# Mutating an antibody Fv against an ArnR1-like winged helix-turn-helix protein

The target is an ArnR1-like winged helix-turn-helix domain-containing protein from Capnocytophaga.

Target sequence: MLLEEKIYLLQLIRDVNKGEEVSIPSIDRRIIRKYPEIIYQGKLKMYLSDLEEEGYLAFVDAITLQLTQKGKDCLTLYKPQQE

Starting Fv, numbered sequentially along each chain: VH: DVQLQESGPSLVKPSQTLSLTCSVTGDTISVFLVSWIRKFPGNRLEYMGYVLRSGKAGYNPSLKSRISITRDTSKNQYYLDLNSVTTEDTATYYCANDYLEYWGQGTLVTVSA VL: DIVLTQSPATLSVTPGNSVSLSCRASQSIEDLLHWYQQKSHESPRLLIKYADTLESGIPSRFSGSGSGTDFTLSINSVETEDFGMYFCQQLYSSLTTFGGGTKLEIK

This is the structural model for those sequences.
Amino acid sequence: MLLEEKIYLLQLIRDVNKGEEVSIPSIDRRIIRKYPEIIYQGKLKMYLSDLEEEGYLAFVDAITLQLTQKGKDCLTLYKPQQE
Amino acid sequence: DVQLQESGPSLVKPSQTLSLTCSVTGDTISVFLVSWIRKFPGNRLEYMGYVLRSGKAGYNPSLKSRISITRDTSKNQYYLDLNSVTTEDTATYYCANDYLEYWGQGTLVTVSA
Amino acid sequence: DIVLTQSPATLSVTPGNSVSLSCRASQSIEDLLHWYQQKSHESPRLLIKYADTLESGIPSRFSGSGSGTDFTLSINSVETEDFGMYFCQQLYSSLTTFGGGTKLEIK
Repeated sequence: MLLEEKIYLLQLIRDVNKGEEVSIPSIDRRIIRKYPEIIYQGKLKMYLSDLEEEGYLAFVDAITLQLTQKGKDCLTLYKPQQE
Repeated sequence: DVQLQESGPSLVKPSQTLSLTCSVTGDTISVFLVSWIRKFPGNRLEYMGYVLRSGKAGYNPSLKSRISITRDTSKNQYYLDLNSVTTEDTATYYCANDYLEYWGQGTLVTVSA
Repeated sequence: DIVLTQSPATLSVTPGNSVSLSCRASQSIEDLLHWYQQKSHESPRLLIKYADTLESGIPSRFSGSGSGTDFTLSINSVETEDFGMYFCQQLYSSLTTFGGGTKLEIK
């Protein structure tokens, strides 16, 4: 099970999807403005790097990413932790 | 923190290939890509292109026939090759991370006979 | 290509006065615009992210505003260390572009 902050990041990526590709600057801007308490700004780059390495997302170009099928499947099956 | 440093020759002859290295240190796992940017005399900035951690690169169309950007992730080094240079390629060359948050110190490359 | 047009090309100001620098995009780029400062013999320094968000460590006399096509960098009470070049950059497309720059110089 991924850390809850990484799950929230994957959910944010899904929610801002524009034809399956997502602008990384657009994600960063949203974290700064709307989600600073959920996804600590200083961890964004580390989480994106980890998620790419683990196969949940892929970088398409300098500013664009997309969820892989593994990333999409992860969100379909996700249940919030009860602790 | 990420630190970037450019290295390579400061003088290149016309028609040769300009080859530069960007060495990246510090929090390297957070670097998704490295970009190359140059500043011409007269202070105009030109984005040249990038290379992703995967090795996929993207280039400014004005340079696409002459440019190659590659990387060696085991060394945290990123490479710029610009073929068939002319005096119009004289510029200060920078490497930068992701969204150009951190820039290298820059290296002046003069193309002259 | 997204063209960024900065104006004026040169802006002369007496320290203590306030100024505004303009960047206009050829198409809407939402608020995905950064501002940079570059002093002589230095690398560019990020000042403002996403049109209006001040980068950490940048003095509060700097501020940014705008969205869509028209963007402004404001410097309240210019100090002597503020003189130099200012560039805008769009992050709306993967082929990022820069404006032509505004030179801020002492009047």

Every structure and outcome here is a computational prediction, and none comes from an assay.

## Round 1: Light-chain L32F

Light-chain Leu32, in CDR-L1, rests against target Pro25 and Arg29. If the binder is given L32F, it is predicted to bind better. Phe32 keeps both contacts and also reaches target Ser26, so the broader ring probably covers this helical surface more fully. The variant becomes the parent sequence, the best design so far and the basis for further mutation.

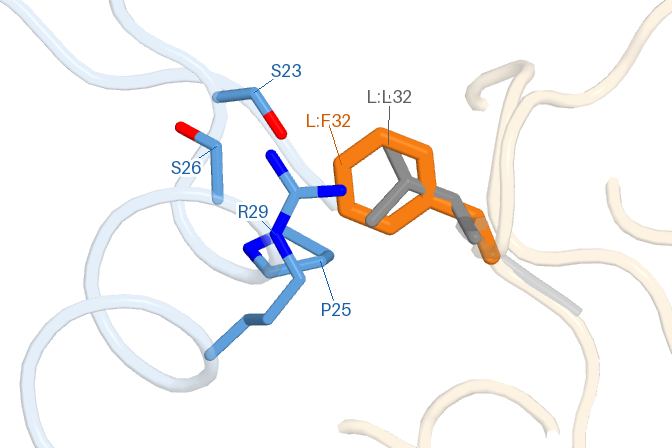
Light-chain L32F, with the old side chain gray, the new one orange, and target Ser23, Pro25, Ser26 and Arg29 blue. Here and below, any dashes link polar atoms that lie close in one sampled model; a bond that most other predictions lack is treated as absent in the text.

## Round 2: Heavy-chain N97H

Heavy-chain Asn97, in CDR-H3, only grazes target Lys45. Judged against the parent sequence, N97H confers diminished predicted binding and is dropped. His97 makes the same marginal contact, so the contacts do not explain the decline.

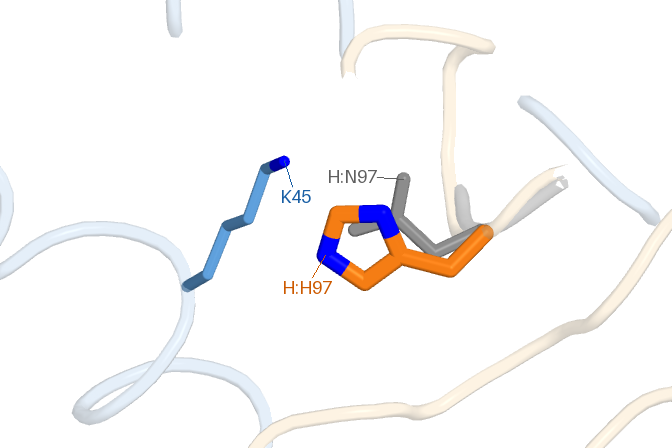
Heavy-chain N97H beside target Lys45.

## Round 3: Light-chain F32L, K49H, Y50Q and T53V

Light-chain Phe32 covers target Pro25, Ser26 and Arg29, and framework Lys49 forms a salt bridge with target Asp28. In CDR-L2, Thr53 touches target Ile32, while Tyr50 lies across target Pro25, Asp28, Arg29 and Ile32, with hydrogen bonds to Asp28 and Arg33.

The binder bearing all four mutations is predicted to underperform the parent sequence by a wide margin and is discarded. It cannot be placed reliably on the target. Losing a salt bridge and two aromatic rings along one helix is a plausible cause, though the individual effects cannot be separated.

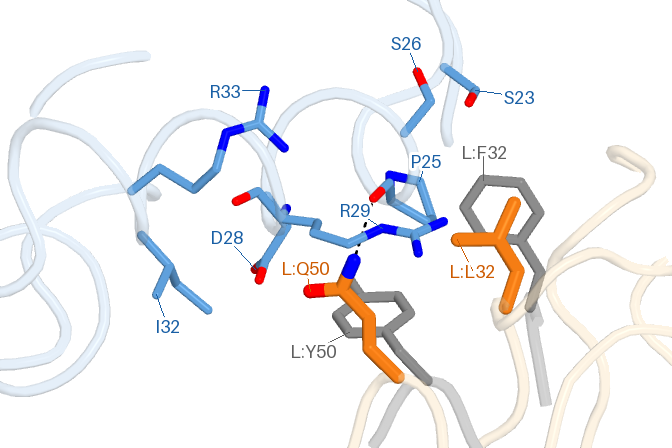
Light-chain Y50Q and F32L with target Pro25, Ser26, Asp28, Arg29, Ile32 and Arg33.

## Round 4: Heavy-chain Y50F

Heavy-chain Tyr50, in CDR-H2, sits against target Asp61 and Ala62. For Y50F, the computed binding verdict is strongly unfavorable, and tyrosine stays. No dependable bound structure emerges. The mutation removes only a hydroxyl, which suggests a polar role for that group, but the parent sequence shows no hydrogen bond from it to the target to explain the loss.

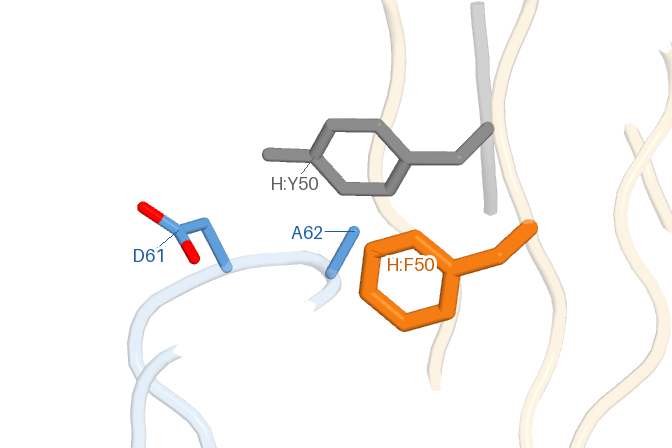
Heavy-chain Y50F beside target Asp61 and Ala62.

## Round 5: Light-chain D31L

Light-chain Asp31, in CDR-L1, forms salt bridges with target Arg29 and Arg33. The binder with D31L is expected to bind far less avidly than the parent sequence and is rejected. Its position on the target is uncertain. Leucine is close to aspartate in size but cannot pair with either arginine, so the missing charge is the likely cause.

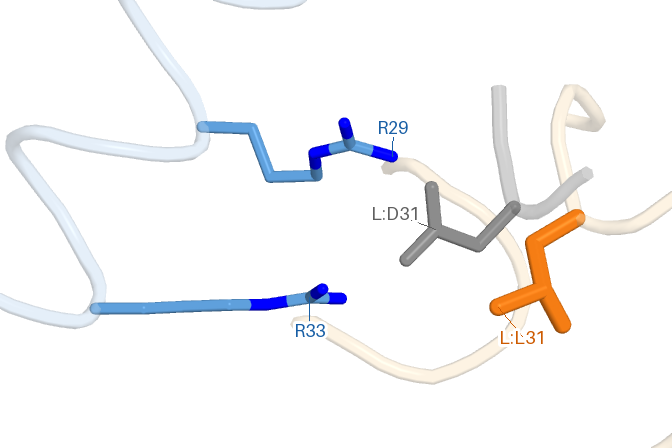
Light-chain D31L laid onto the earlier design's pose, with target Arg29 and Arg33.

## Round 6: Heavy-chain S30K, L33R and R53N with light-chain L91R

Heavy-chain Ser30 and Leu33 lie in CDR-H1, the first touching target Lys45 and Met46 and the second target Ala62. Heavy-chain Arg53, in CDR-H2, hydrogen-bonds to target Ser49 and pairs with Glu52. Light-chain Leu91, in CDR-L3, meets target Pro25.

Given these mutations, the binder is predicted to bind far worse, and none is kept. The complex has no trustworthy arrangement. Placing arginines at two nonpolar contacts, adding a lysine near target Lys45 and removing a salt bridge could each contribute.

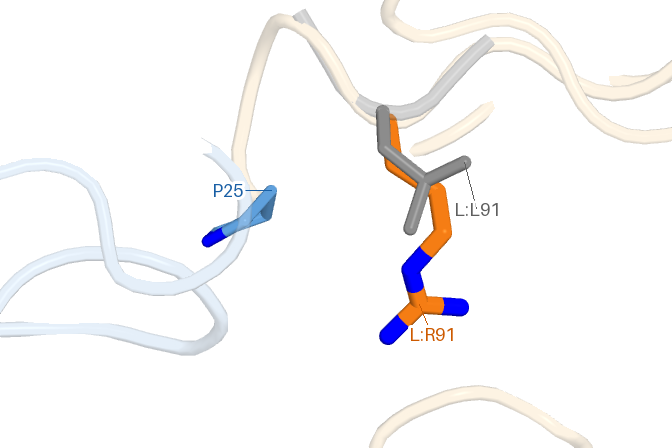
Light-chain L91R laid onto the earlier design's pose, with target Pro25.

## Round 7: Light-chain S94L

Light-chain Ser94, in CDR-L3, lies against target Asp61 and Ile63. Relative to the parent sequence, S94L confers greatly diminished predicted binding and is set aside. The variant has no well-defined binding mode. The space beside target Asp61 may suit only a small side chain.

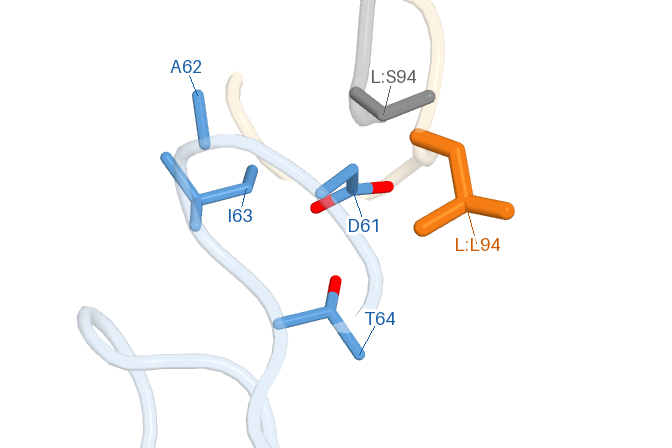
Light-chain S94L with target Asp61, Ala62, Ile63 and Thr64.

## Round 8: Heavy-chain S30K and N97P with light-chain E30L and L91W

Heavy-chain Ser30 touches target Lys45 and Met46, and heavy-chain Asn97 brushes the same lysine. Light-chain Glu30, in CDR-L1, pairs with target Arg29, and light-chain Leu91 contacts target Pro25. The binder bearing this set is predicted to fall far short of the parent sequence, which is retained.

Heavy-chain Lys30 just reaches target Ser49, and heavy-chain Pro97 makes no stable contact. Light-chain Leu30 meets target Arg29 without a salt bridge, while light-chain Trp91 contacts target Ala62 and Ile63 instead of Pro25. Heavy-chain Tyr99 also leaves target Ile24 and Pro25, and light-chain Asp31 nears the like charge of target Asp28. This rearrangement probably weakens the hold on the helix, but it cannot be assigned to one mutation.

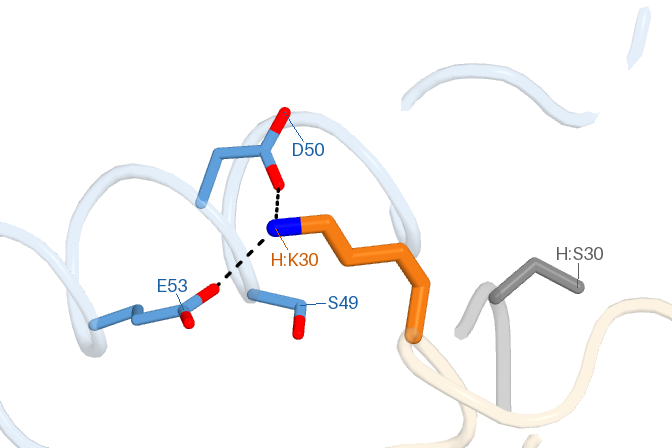
Heavy-chain S30K, with the old binder laid onto the new pose, beside target Ser49, Asp50 and Glu53.

## Round 9: Heavy-chain L52D

Heavy-chain Leu52, in CDR-H2, nestles against target Phe59 and Asp61. The predicted binding verdict on L52D is unfavorable, so leucine remains. Asp52 touches target Ala62 instead. Heavy-chain Tyr50 and light-chain Ser94 lose target Asp61, and heavy-chain Lys56 loses its hydrogen bond to the target Val60 backbone. A carboxylate probably fits poorly between an aromatic ring and another acid.

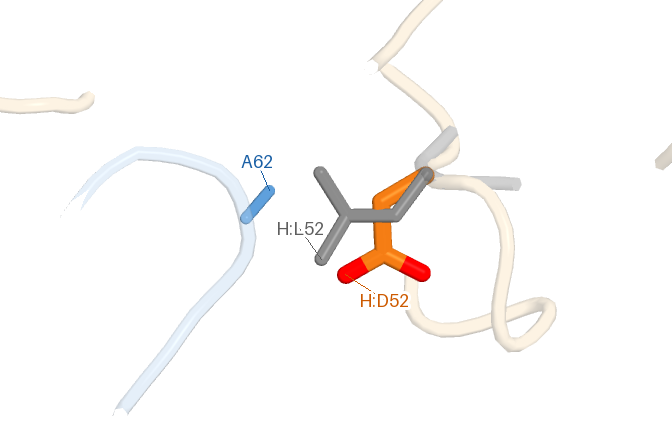
Heavy-chain L52D, with the old binder laid onto the new pose, beside target Ala62.

## Round 10: Heavy-chain I29H

Heavy-chain Ile29, in CDR-H1, contributes only a backbone hydrogen bond to target Ser49. The binder with I29H is expected to bind more avidly than the parent sequence and replaces it.

His29 keeps that bond, lies against target Ser49 and Asp50, and adds a hydrogen bond to Asp50. Elsewhere, heavy-chain Phe32 gains contact with target Ile24, and heavy-chain Tyr99 with target Lys45. The imidazole likely suits this polar helix face because it offers both surface contact and a hydrogen-bond donor.

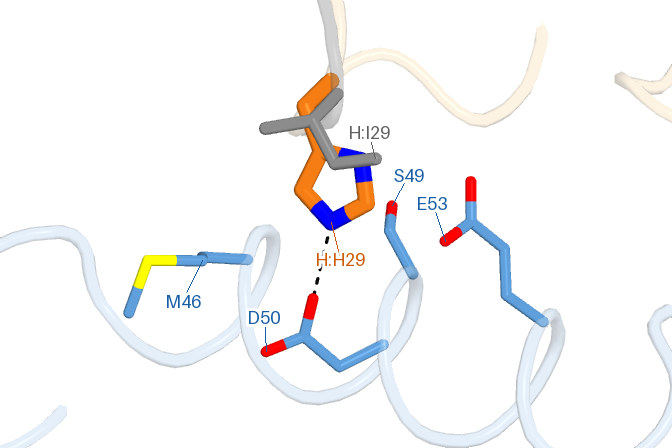
Heavy-chain I29H with target Met46, Ser49, Asp50 and Glu53.

## Round 11: Heavy-chain D98R

Heavy-chain Asp98, in CDR-H3, forms a salt bridge with target Lys45. If the binder is given D98R, it is predicted to bind worse, and the mutation is dropped. Arg98 only skims target Ile24 and Ala62. Light-chain Lys49 also loses its salt bridge with target Asp28, and light-chain Leu91 loses target Pro25. Reversing the charge probably turns attraction to target Lys45 into repulsion and unsettles neighboring contacts.

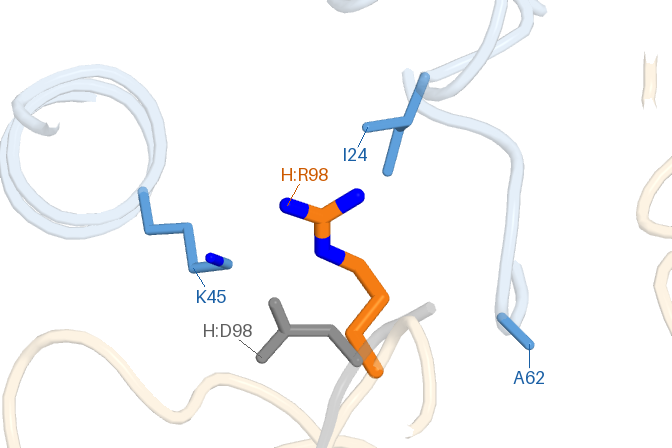
Heavy-chain D98R with target Ile24, Lys45 and Ala62.

## Round 12: Heavy-chain Y99I

Heavy-chain Tyr99, in CDR-H3, spans target Ile24, Pro25 and Lys45. Compared with the parent sequence, Y99I confers weaker modelled binding and is not adopted. Ile99 makes only glancing contact with target Asp28, and heavy-chain Glu101 now sits close to that same acid. Isoleucine seems to give up the ring's contacts without supplying any interaction in return.

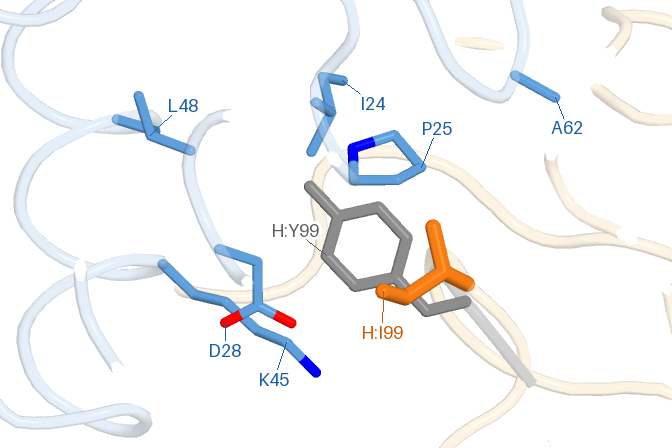
Heavy-chain Y99I with target Ile24, Pro25, Asp28 and Lys45.

## Round 13: Heavy-chain D98N and Y99D with light-chain Y92L and S94A

Heavy-chain Asp98 pairs with target Lys45, and heavy-chain Tyr99 touches target Ile24, Pro25 and Lys45. In CDR-L3, light-chain Tyr92 grazes target Ile63, and light-chain Ser94 meets target Asp61. The binder bearing all four mutations is predicted to outperform the parent sequence, and the whole set is carried forward.

Heavy-chain Asn98 scarcely contacts target Lys45, but the neighboring Asp99 takes over the salt bridge. Light-chain Leu92 and Ala94 keep the contacts of the residues they replace. The gain comes despite like-charge approaches between heavy-chain Asp99 and target Asp28, and between light-chain Lys49 and target Lys45. The relocated salt bridge may compensate for the lost ring, although no single mutation can be credited.

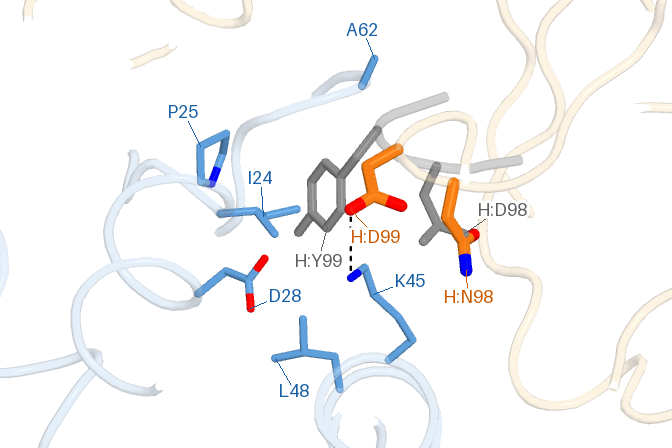
Heavy-chain Y99D and D98N with target Ile24, Pro25, Asp28 and Lys45.

## Round 14: Light-chain D31R

Light-chain Asp31 still bridges target Arg29 and Arg33. For D31R, the computed binding verdict is strongly unfavorable, and aspartate is retained. Arg31 finds a salt bridge with target Asp28, but the binder shifts, and heavy-chain His29 loses its packing against target Ser49 and Asp50 and its hydrogen bond to Asp50. As with D31L, the two target arginines appear to need an acidic partner here.

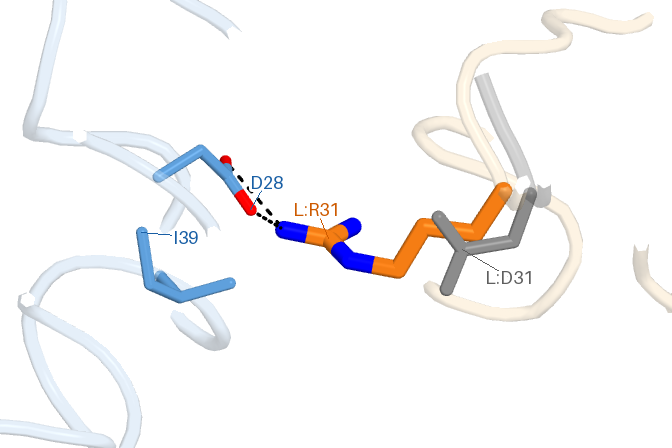
Light-chain D31R, with the old binder laid onto the new pose, beside target Asp28 and Ile39.

## Round 15: Heavy-chain S30D, F32Y and L52V with light-chain L92W

Heavy-chain Ser30 lightly touches target Lys45, Met46 and Ser49. Heavy-chain Phe32, also in CDR-H1, sits among target Ile24, Lys45 and Phe59, and heavy-chain Leu52 meets target Phe59 and Asp61. Light-chain Leu92 brushes target Ile63.

The binder with these mutations is expected to bind far less avidly than the parent sequence and is discarded. Its bound geometry is unresolved. An added hydroxyl and a shortened side chain could disturb the packing around target Phe59, but the other two mutations may also matter.

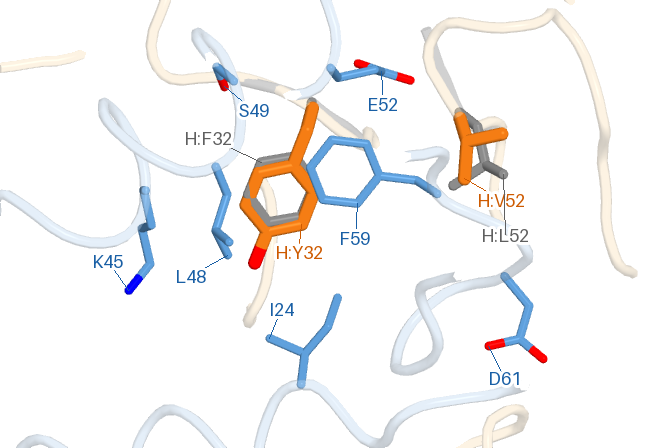
Heavy-chain F32Y and L52V with target Ile24, Lys45, Phe59 and Asp61.

## Round 16: Heavy-chain Y50F with light-chain F32M, L92I and S93Y

Heavy-chain Tyr50 contacts target Asp61 and Ala62, and light-chain Phe32 covers target Pro25, Ser26 and Arg29. Light-chain Leu92 and Ser93 both skim target Ile63. Given this set, the binder is predicted to bind far worse, and the parent sequence stands. No reliable complex is obtained. Y50F causes a large predicted loss alone in round 4 and may be sufficient here, leaving the other effects unknown.

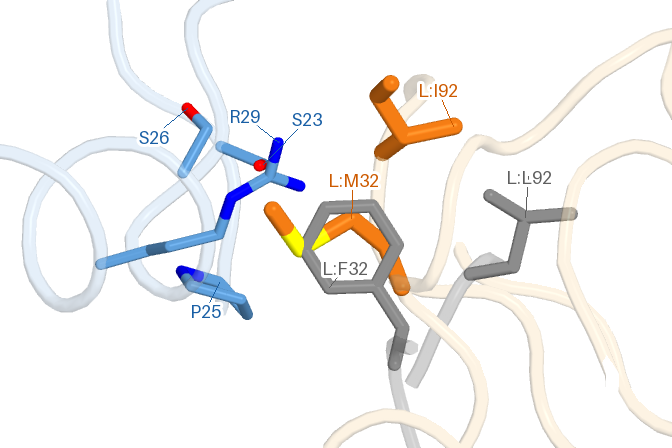
Light-chain F32M and L92I with target Ser23, Pro25, Ser26 and Arg29.

## Round 17: Light-chain L91I

Light-chain Leu91 rests on target Pro25. Judged against the parent sequence, L91I confers essentially no change in predicted binding, so leucine stays. Ile91 preserves the contact, and light-chain Tyr50 gains a hydrogen bond to that proline's backbone without evident benefit. Either aliphatic side chain of this size appears adequate.

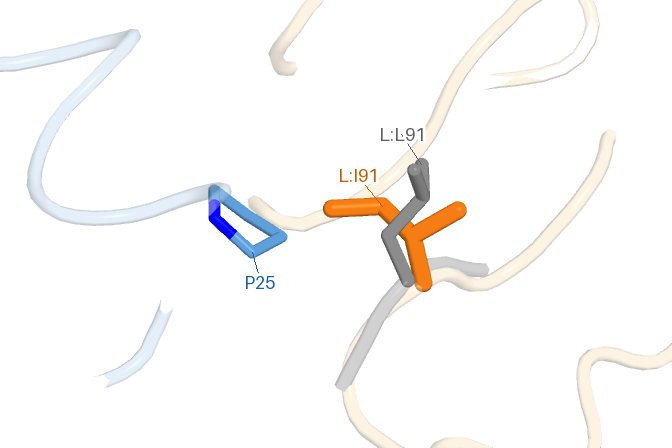
Light-chain L91I beside target Pro25.

## Round 18: Light-chain K49Y

Light-chain Lys49 pairs with target Asp28 but also lies near the positive charge of target Lys45. The binder bearing K49Y is predicted to underperform the parent sequence severely and is rejected. Its placement is too uncertain to assign contacts. The salt bridge probably outweighs the nearby repulsion, though tyrosine's bulk could also interfere.

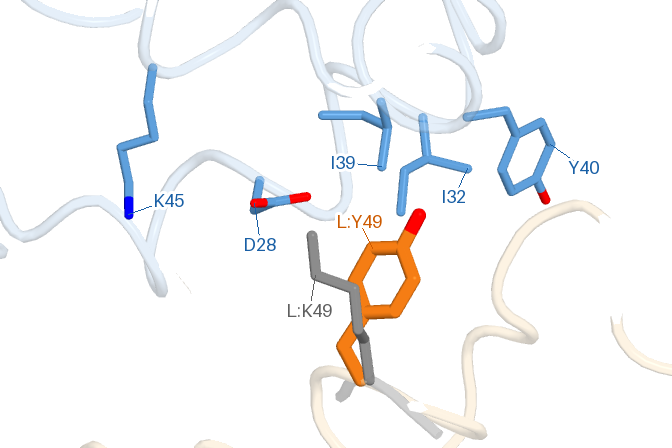
Light-chain K49Y with target Asp28, Ile32, Ile39, Tyr40 and Lys45.

## Final design

The best design is the one from round 13. It carries heavy-chain I29H, D98N and Y99D and light-chain L32F, Y92L and S94A. It is predicted to bind far better than the starting Fv, and its interface is modelled with confidence.

Final sequence: VH: DVQLQESGPSLVKPSQTLSLTCSVTGDTHSVFLVSWIRKFPGNRLEYMGYVLRSGKAGYNPSLKSRISITRDTSKNQYYLDLNSVTTEDTATYYCANNDLEYWGQGTLVTVSA VL: DIVLTQSPATLSVTPGNSVSLSCRASQSIEDFLHWYQQKSHESPRLLIKYADTLESGIPSRFSGSGSGTDFTLSINSVETEDFGMYFCQQLLSALTTFGGGTKLEIK

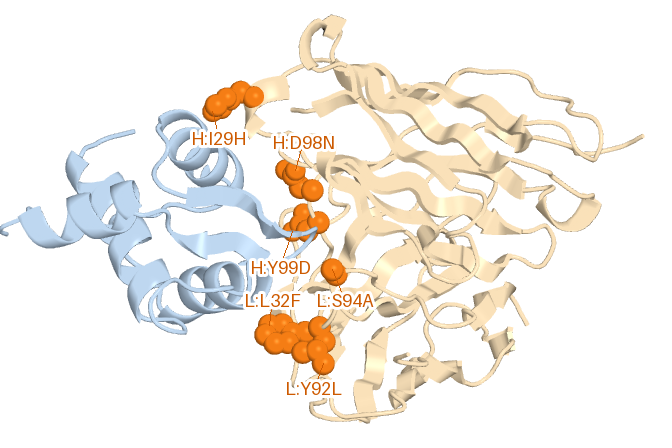
The final complex, with the target pale blue, the binder pale orange, and side chains that differ from the start as orange spheres.

## What the predictions favor

Along the target helix from Ile24 to Arg33, the predictions favor aromatic packing flanked by complementary charges. Light-chain Phe32 and Tyr50 cover target Pro25 and Arg29, and leucine or isoleucine at light-chain position 91 adds contact with the proline. Light-chain Glu30, Asp31 and Asp52 pair with the target's arginines, while light-chain Lys49 pairs with target Asp28. Single mutations mark Asp31 and Lys49 as charges to preserve.

Along the target helix from Lys45 to Glu53, they favor an acid in CDR-H3, at position 98 or 99, to meet target Lys45. Histidine at heavy-chain position 29 suits target Ser49 and Asp50, and heavy-chain Arg53 supplies a partner for target Glu52, although it is never varied alone.

Around target Phe59 to Ile63, they favor nonpolar contact from heavy-chain Leu52, tyrosine at heavy-chain position 50, and a small residue such as serine or alanine at light-chain position 94. Heavy-chain Phe32 and Leu33 also pack here, but the evidence for keeping them comes only from combined mutations.

The changes to avoid are removing or reversing a paired charge without a replacement, putting an acid at heavy-chain position 52, enlarging light-chain position 94, and removing the hydroxyl of heavy-chain Tyr50.